A minibinder against a halobacterial universal stress protein

The surface this binder covers, on a universal stress protein from Halobacteria, takes in the start of the target chain, the side of a helix, a strand near the chain's end and a nearby loop. Much of it is hydrophobic, with charged residues around the rim. All structures and binding outcomes here come from computation, not measurement.

Target sequence: MALERILLSVGPDDWDSLDGLVDAAADIAEPAGATVYVLYVFPRDEYDDLLDQMGVDQTSGGLSPDEVAERHDSVRVPADRFEDRGIDFEIRGVAGGQPSDQVVRKVDEFDADVVVVSGTKRSPAGKAMFGDHAQQVLLNAPVPVLYVKQE

Starting binder, 88 residues: SIEDLGEEVEKNLSQKEKMKLIAKILEKYRPEIFIIEVNKLEATEEEAKEIAEEVKKKFEVKEGEAFLILVGNYLFLVTKNGVKLIAN

Predicted structure:
Amino acid sequence: MALERILLSVGPDDWDSLDGLVDAAADIAEPAGATVYVLYVFPRDEYDDLLDQMGVDQTSGGLSPDEVAERHDSVRVPADRFEDRGIDFEIRGVAGGQPSDQVVRKVDEFDADVVVVSGTKRSPAGKAMFGDHAQQVLLNAPVPVLYVKQE
Amino acid sequence: SIEDLGEEVEKNLSQKEKMKLIAKILEKYRPEIFIIEVNKLEATEEEAKEIAEEVKKKFEVKEGEAFLILVGNYLFLVTKNGVKLIAN
């Protein structure tokens, strides 16, 4: 069974680890010929603030989460890197809710074969190997999870 | 069987070559393999093995389950039977 679809989860805490996360996703996608679904999970307040900053008139239809994600720096950097390496990718956005629940739901929606997440956020005391969000994805995702730990 | 991995350790693989090996293992042995960590820190083999042993304990790896753990330059297979280096 081939690896066809990889879900790369990106959120506001991943900016400093973005290079490692992108490299890991690309290094798996490239030899498999897989498409990377770059999913940005917006906190609700961030999403609303971004819409306000863009001057979007809610009465005139507004922007979809996918359209907002396409313009976000944390998505543009991975997208440019995938373009440079000739890797097919799709950009998706989702706003609100618990990040891990959104990621797990999108695995099913996209029929993803693998999920890539970052572990830059430490659990209490700094001895935990996984952040709370990443641990929830590991426990609940129905597919293999590539956990990228940043130094 | 997945236990056949590491009969001979794959040596001197670049990071890209290790990720390609991981992709091949995922294609052949799904869903019995979980990838837990890709770690860019410099680590000795002993330090990397200690981390893999901690993962084995934390997840209480059962019969039929297998994890691939990449720590620094060291790729381990983790099963109920133990932690085994398969590439560096």
């Amino acid at each position: 069974m081939a690896l066809e679809r990889i879900l790369l989860s990106v959120g506001p805490d991943d900016w400093d680890s973005l290079d490692g996360l992108v490299d890991a996703a690309a290094d798996i996608a490239e030899p498999a010929g897989a498409t990377v679904y770059v999913l940005y999970v917006f906190p609700r307040d961030e999403y609303d603030d971004l819409l306000d900053q863009m001057g979007v008139d809610q009465t005139s239809g507004g922007l979809s989460p996918d359209e907002v994600a396409e313009r976000h720096d944390s998505v543009r950097v991975p997208a440019d890197r995938f373009e440079d390496r000739g890797i097919d990718f799709e950009i998706r956005g989702v706003a609100g809710g618990q990040p891990s629940d959104q990621v797990v739901r999108k695995v099913d929606e996209f029929d993803a074969d693998v999920v890539v997440v970052s572990g830059t956020k430490r659990s209490p005391a700094g001895k935990a190997m996984f952040g709370d969000h990443a641990q929830q994805v590991l426990l609940n995702a129905p597919v293999p999870v590539l956990y990228v730990k940043q130094e | 069987s997945i236990e056949d991995l590491g009969e001979e350790v794959e040596k001197n693989l670049s990071q890209k070559e290790k990720m390609k090996l991981i992709a091949k293992i995922l294609e052949k042995y799904r869903p019995e393999i979980f990838i837990i960590e890709v770690n860019k820190l410099e680590a000795t083999e002993e330090e990397a093995k200690e981390i893999a042993e901690e993962v084995k304990k934390k997840f209480e790896v059962k019969e039929g389950e297998a994890f691939l753990i990449l720590v620094g330059n060291y790729l381990f297979l983790v099963t109920k039977n133990g932690v085994k280096l398969i590439a560096n």

Every substitution is made in the binder, and each mutant is built from the running best and compared with it.

Mutant 1 changes isoleucine 36 to leucine and lysine 58 to serine. Both original residues rest against target Phe130. Would this pair leave the binder binding any differently from the starting design?

Prediction: No, essentially no differently, so the start remains the running best. Leu36 meets target Tyr147, Ser58 has no lasting contact, and binder Phe34 reaches target Leu138. The gains and losses may offset each other.

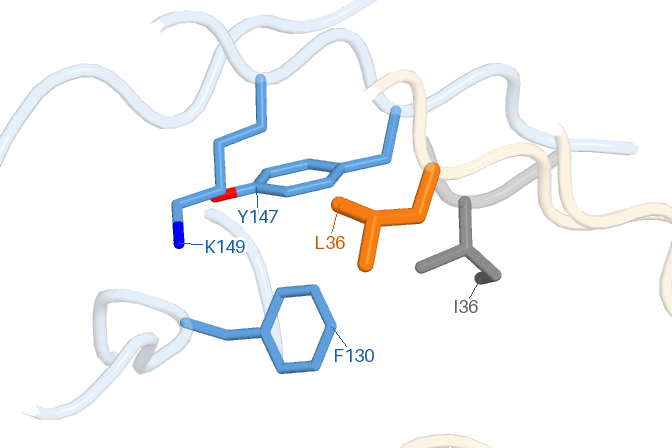
Isoleucine 36 to leucine near target Phe130, Tyr147 and Lys149, with the old binder laid onto the new pose, the old side chain gray, the new one orange and target residues blue. The close-ups each come from a single predicted structure, whose polar contacts are dashed; some don't hold up in repeat predictions, and the text doesn't count them.

Mutant 2 changes glutamate 54 to leucine, in the second helix, where the glutamate only grazes target Met129. What does this do to the strength of the complex?

Prediction: It weakens it, and the substitution is dropped. The model cannot place this mutant reliably, so contacts offer no explanation.

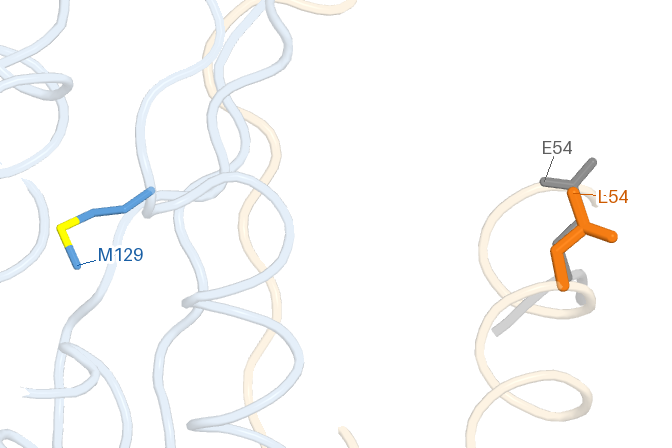
Glutamate 54 to leucine beside target Met129.

Mutant 3 changes glutamate 27 to phenylalanine and arginine 30 to lysine, both in the first helix. Glu27 touches target Leu3. Arg30 lies against target Met1, Leu3 and Pro144, forms a salt bridge with Asp113, and hydrogen-bonds to the Ala2 and Asp113 backbones. Is the pair harmful or helpful?

Prediction: Neither, apparently, and it is not kept. Phe27 covers target Met1 and Ala2, while Lys30 retains the salt bridge but not the backbone bonds. New packing may make up the difference.

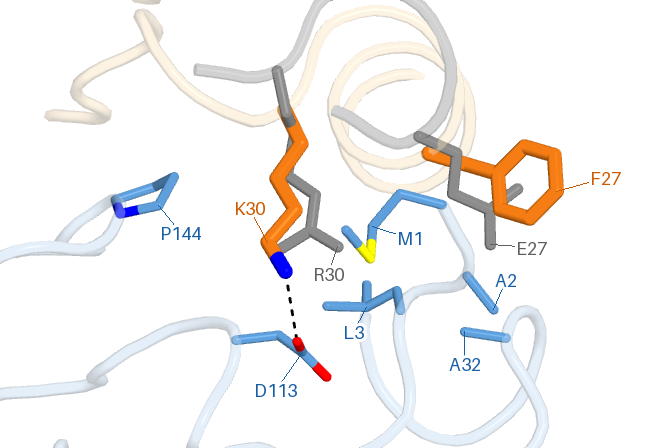
Glutamate 27 to phenylalanine and arginine 30 to lysine near target Met1, Ala2, Leu3 and Asp113.

Mutant 4 changes isoleucine 36 to arginine, replacing the first-strand residue that contacts target Phe130. Is this variant going to bind worse?

Prediction: Yes, worse, so Ile36 stays. No dependable pose emerges. Since leucine is tolerated in mutant 1, a long, charged side chain probably suits these hydrophobic surroundings poorly.

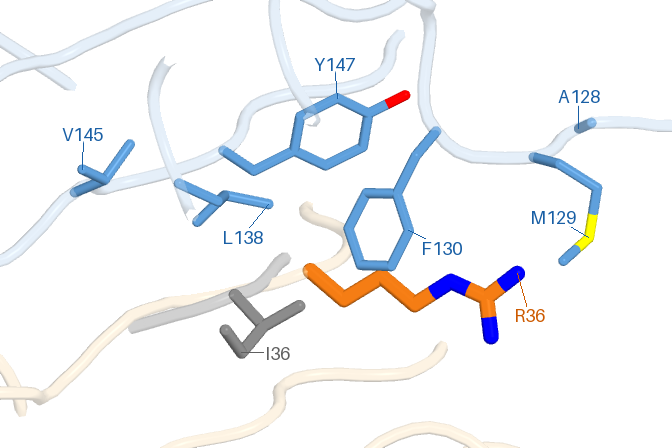
Isoleucine 36 to arginine near target Phe130, Leu138, Val145 and Tyr147.

Mutant 5 changes arginine 30 to asparagine, at the position bridging to target Asp113. Does this compromise binding relative to the running best?

Prediction: No, it matches it, without replacing it. Asn30 touches target Met1 and Pro144, and binder Phe34 picks up target Leu138. The salt bridge is gone, suggesting that it adds little here, as is common for exposed ion pairs.

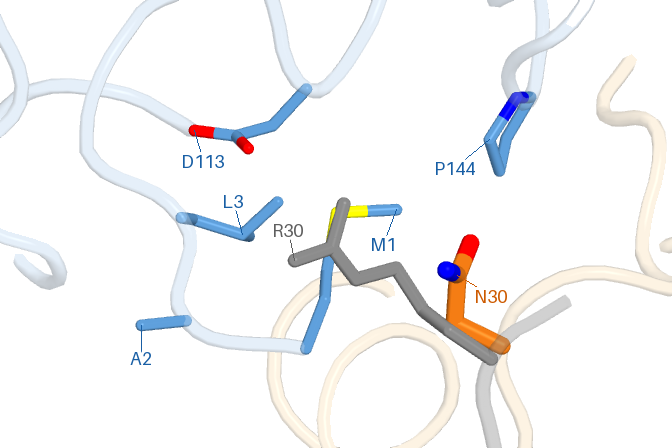
Arginine 30 to asparagine near target Met1, Asp113 and Pro144.

Mutant 6 changes glutamate 37 to glutamine and valine 38 to alanine, in the first strand. Both originals brush target Lys149, and Glu37 also brushes Tyr147. Would the binder bind any differently?

Prediction: Yes, more weakly, and both are discarded. The pose is uncertain. Losing a charge near the lysine or trimming a strand-favoring valine could be responsible, but the two cannot be separated.

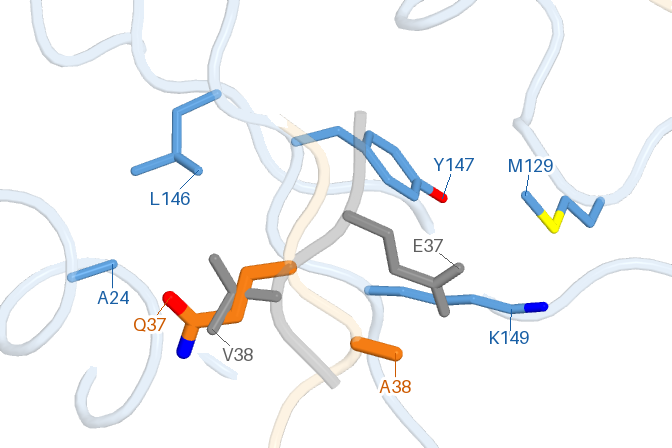
Glutamate 37 to glutamine and valine 38 to alanine near target Leu146, Tyr147 and Lys149.

Mutant 7 changes arginine 30 to histidine and lysine 40 to arginine. Arg30 pairs with target Asp113, while Lys40, in a loop, skims target Gly20, Lys149 and Glu151. What happens to the strength of the complex?

Prediction: Nothing notable, and the running best stands. The pose is too uncertain to interpret, but the result again suggests that position 30 does not require arginine.

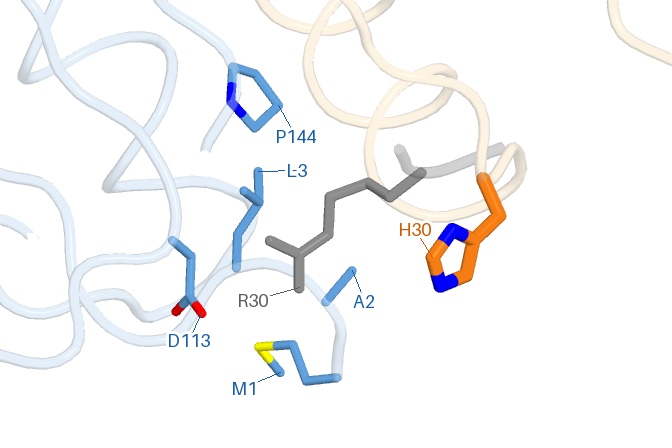
Arginine 30 to histidine near target Met1, Leu3, Asp113 and Pro144.

Mutant 8 changes alanine 23 to glutamine, in the first helix. The alanine lightly touches target Leu3 and Ile28. Is this harmful or helpful?

Prediction: Harmful, apparently, so it is set aside. Without a trustworthy pose, one can only infer that a larger polar group fits badly against those hydrophobic residues.

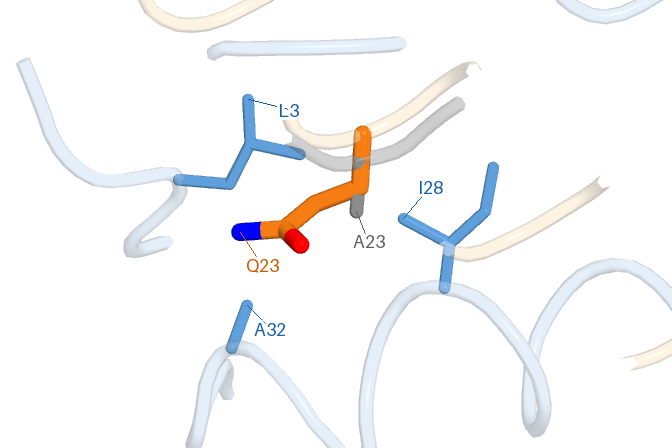
Alanine 23 to glutamine near target Leu3, Ile28 and Ala32.

Mutant 9 changes alanine 23 to arginine, at the same spot facing target Leu3 and Ile28. Is this variant going to bind worse?

Prediction: Yes, worse, and Ala23 stays. Again the pose is unsettled. Both replacements are larger and more polar than alanine, so either crowding or burial of a polar group could explain them.

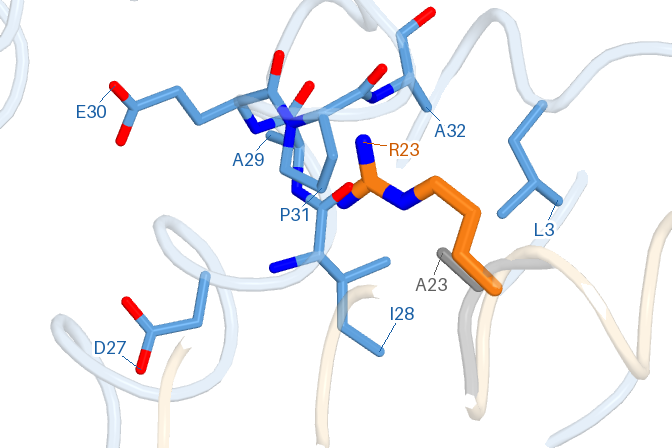
Alanine 23 to arginine near target Leu3, Asp27 and Ile28, with the mutant laid onto the earlier design's pose.

Mutant 10 changes lysine 58 to glutamate, in the second helix, where the lysine leans on target Phe130. Does this compromise binding?

Prediction: No, it is an improvement, and becomes the running best. Glu58 keeps the Phe130 contact and adds a hydrogen bond to the target's Met129 backbone. A carboxylate can accept a bond from a backbone amide, which lysine cannot, and the serine of mutant 1 is probably too short to reach.

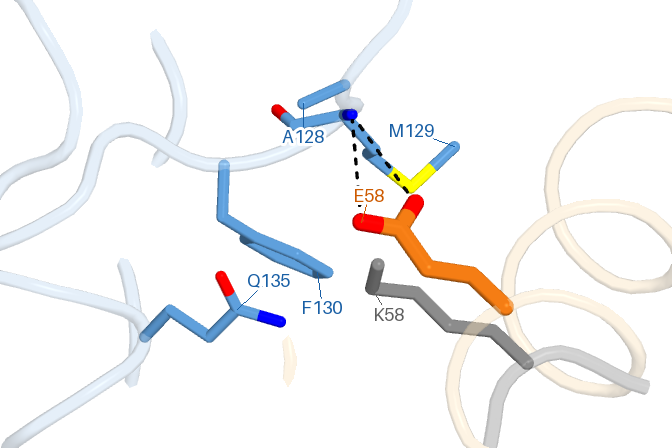
Lysine 58 to glutamate near target Met129 and Phe130.

Mutant 11 changes isoleucine 35 to asparagine and glutamate 37 to phenylalanine. In the running best, Ile35 sits against target Leu146 and makes backbone hydrogen bonds with Val145 and Tyr147, while Glu37 makes them with Tyr147 and Lys149. Would the binder bind any differently?

Prediction: Yes, far more strongly, and both substitutions are carried forward. Asn35 meets target Leu138, Phe37 contacts target Phe130, Tyr147 and Lys149, and binder Val38 now lies against target Leu146. The strand seems to slide along its partner and gain aromatic packing, though neither substitution can be credited alone.

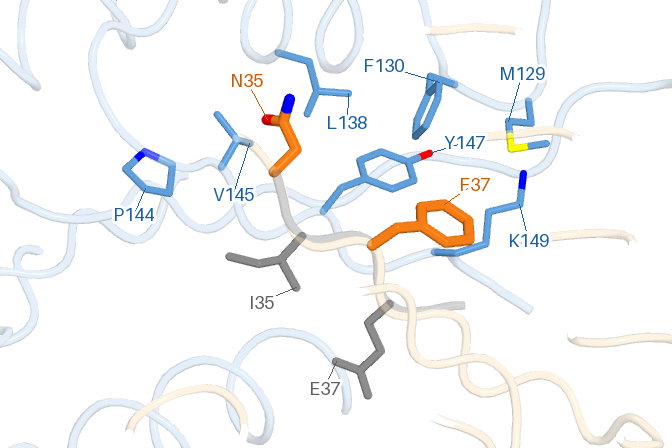
Isoleucine 35 to asparagine and glutamate 37 to phenylalanine near target Phe130, Leu138, Tyr147 and Lys149.

Mutant 12 changes methionine 19 to asparagine, in the first helix. The methionine nestles against target Ala24, Asp27 and Ile28. What does this do to the strength of the complex?

Prediction: It weakens it greatly, so Met19 stays. Asn19 hydrogen-bonds to target Asp27 but leaves Ala24 and Ile28, and binder Leu26 and Glu27 lose contacts too. A polar bond seems a poor trade for a hydrophobic anchor.

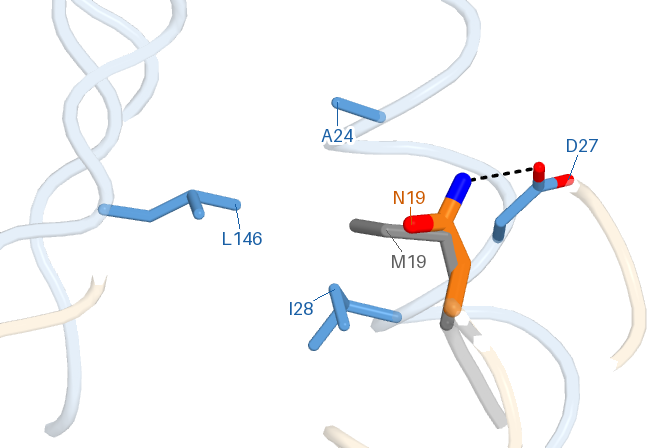
Methionine 19 to asparagine near target Ala24, Asp27 and Ile28.

Mutant 13 changes glutamate 27 to lysine. In the running best, Glu27 lies along target Met1, Ala2 and Leu3, with hydrogen bonds to the Met1 and Leu3 backbones. Is this harmful or helpful?

Prediction: Harmful, apparently, and it is not adopted. Lys27 only grazes target Met1, while binder Leu26 and Arg30 lose target Leu3. The helix appears to loosen from the start of the target chain.

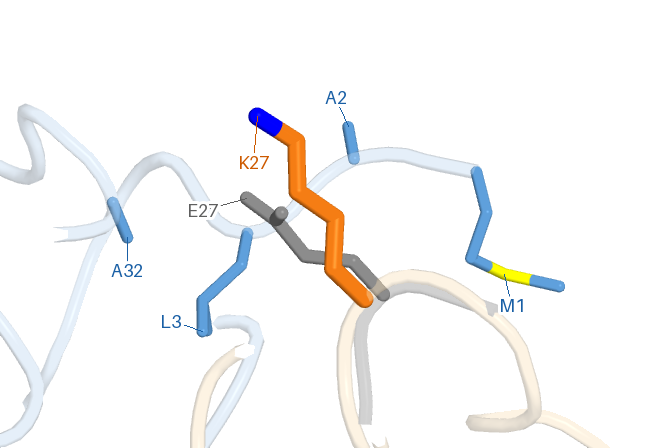
Glutamate 27 to lysine near target Met1, Ala2 and Leu3.

Mutant 14 changes glutamate 27 to leucine, at that same contact with the target's first residues. Is this variant going to bind worse?

Prediction: Yes, worse, so Glu27 stays. Leu27 touches target Leu3 and Ala32 but makes neither hydrogen bond, and binder Leu26 and Arg30 shed contacts. Close contact with target Met1 and Ala2 may be what matters, since the tolerated phenylalanine of mutant 3 has it, albeit in another background.

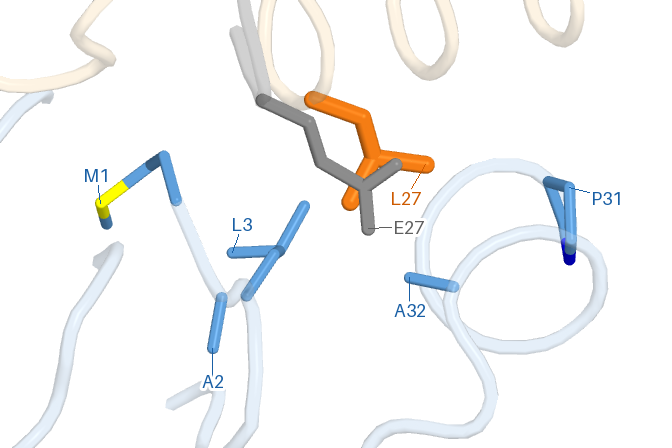
Glutamate 27 to leucine near target Met1, Leu3 and Ala32.

Mutant 15 changes lysine 20 to arginine, where the first helix meets target Pro31. Does this compromise binding?

Prediction: No, it matches the running best, which is retained. Arg20 makes the same contact, as suits a similarly long, positive side chain. A new hydrogen bond from binder Asn39 to target Glu151 brings no evident benefit.

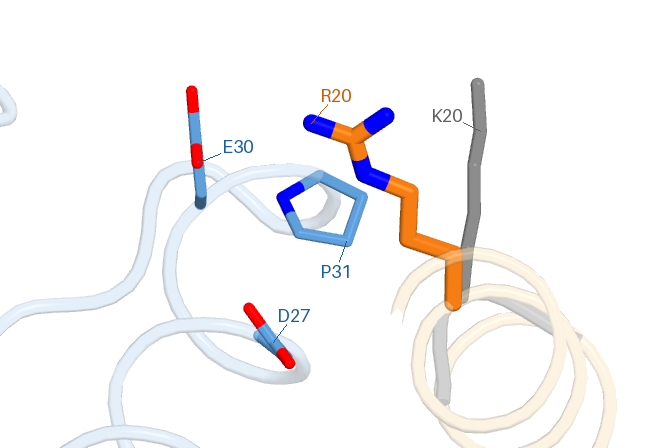
Lysine 20 to arginine near target Asp27, Glu30 and Pro31.

Mutant 16 changes phenylalanine 34 to lysine, in the loop before the first strand. The phenylalanine makes only glancing contact with target Val143, Pro144 and Val145. Would the binder bind any differently?

Prediction: Yes, far more strongly, making this the running best. Lys34 forms a backbone hydrogen bond with target Val145. Binder Phe37 trades target Phe130 and Lys149 for Leu138, and binder Glu27 loses its bond to target Leu3. Removing a poorly buried ring may let the strands pair more fully, with no clear role for the new charge.

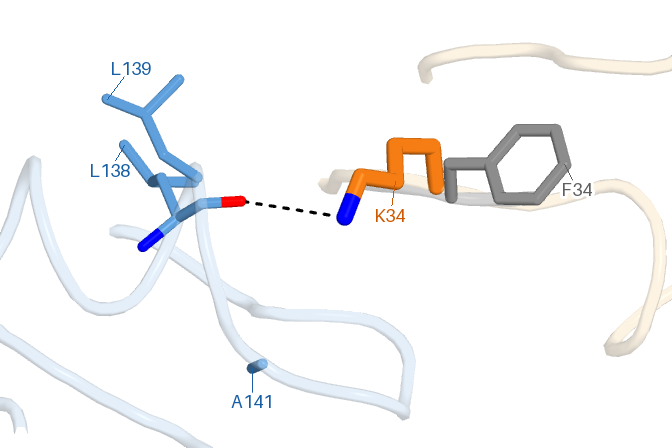
Phenylalanine 34 to lysine near target Leu138, Leu139 and Ala141.

The overall best is mutant 16, predicted to bind far better than the start, with a confidently modelled interface. It carries Lys34, Asn35, Phe37 and Glu58.

Final sequence: SIEDLGEEVEKNLSQKEKMKLIAKILEKYRPEIKNIFVNKLEATEEEAKEIAEEVKKEFEVKEGEAFLILVGNYLFLVTKNGVKLIAN

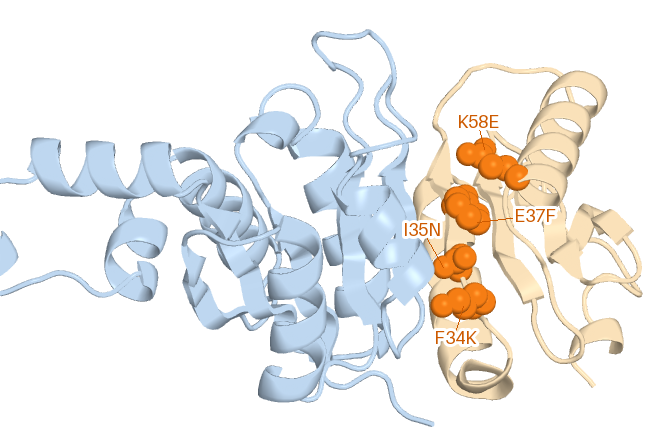
The final complex, with the target pale blue, the binder pale orange and side chains that differ from the start as orange spheres.

The predictions favor a binder that pairs a strand with target Val145 to Lys149, through backbone bonds from binder positions 34, 36 and 38. Hydrophobic Ile36 and Val38 cover target Leu146, while Phe37, introduced together with Asn35, meets target Leu138 and Tyr147. Lysine is preferred to phenylalanine at 34. Glutamate is favored at 58, although its contacts do not persist in the final model, where binder Phe59 touches target Leu138.

On the first helix, the predictions favor hydrophobic Met19 and small Ala23 against target Ile28, with Leu26 over target Leu3 and Pro144, and Glu27 at the start of the target chain. Position 30 appears tolerant, and 20 takes lysine or arginine. They disfavor asparagine at 19, large polar residues at 23, lysine or leucine at 27, arginine at 36, leucine at 54, and the combination of Gln37 with Ala38.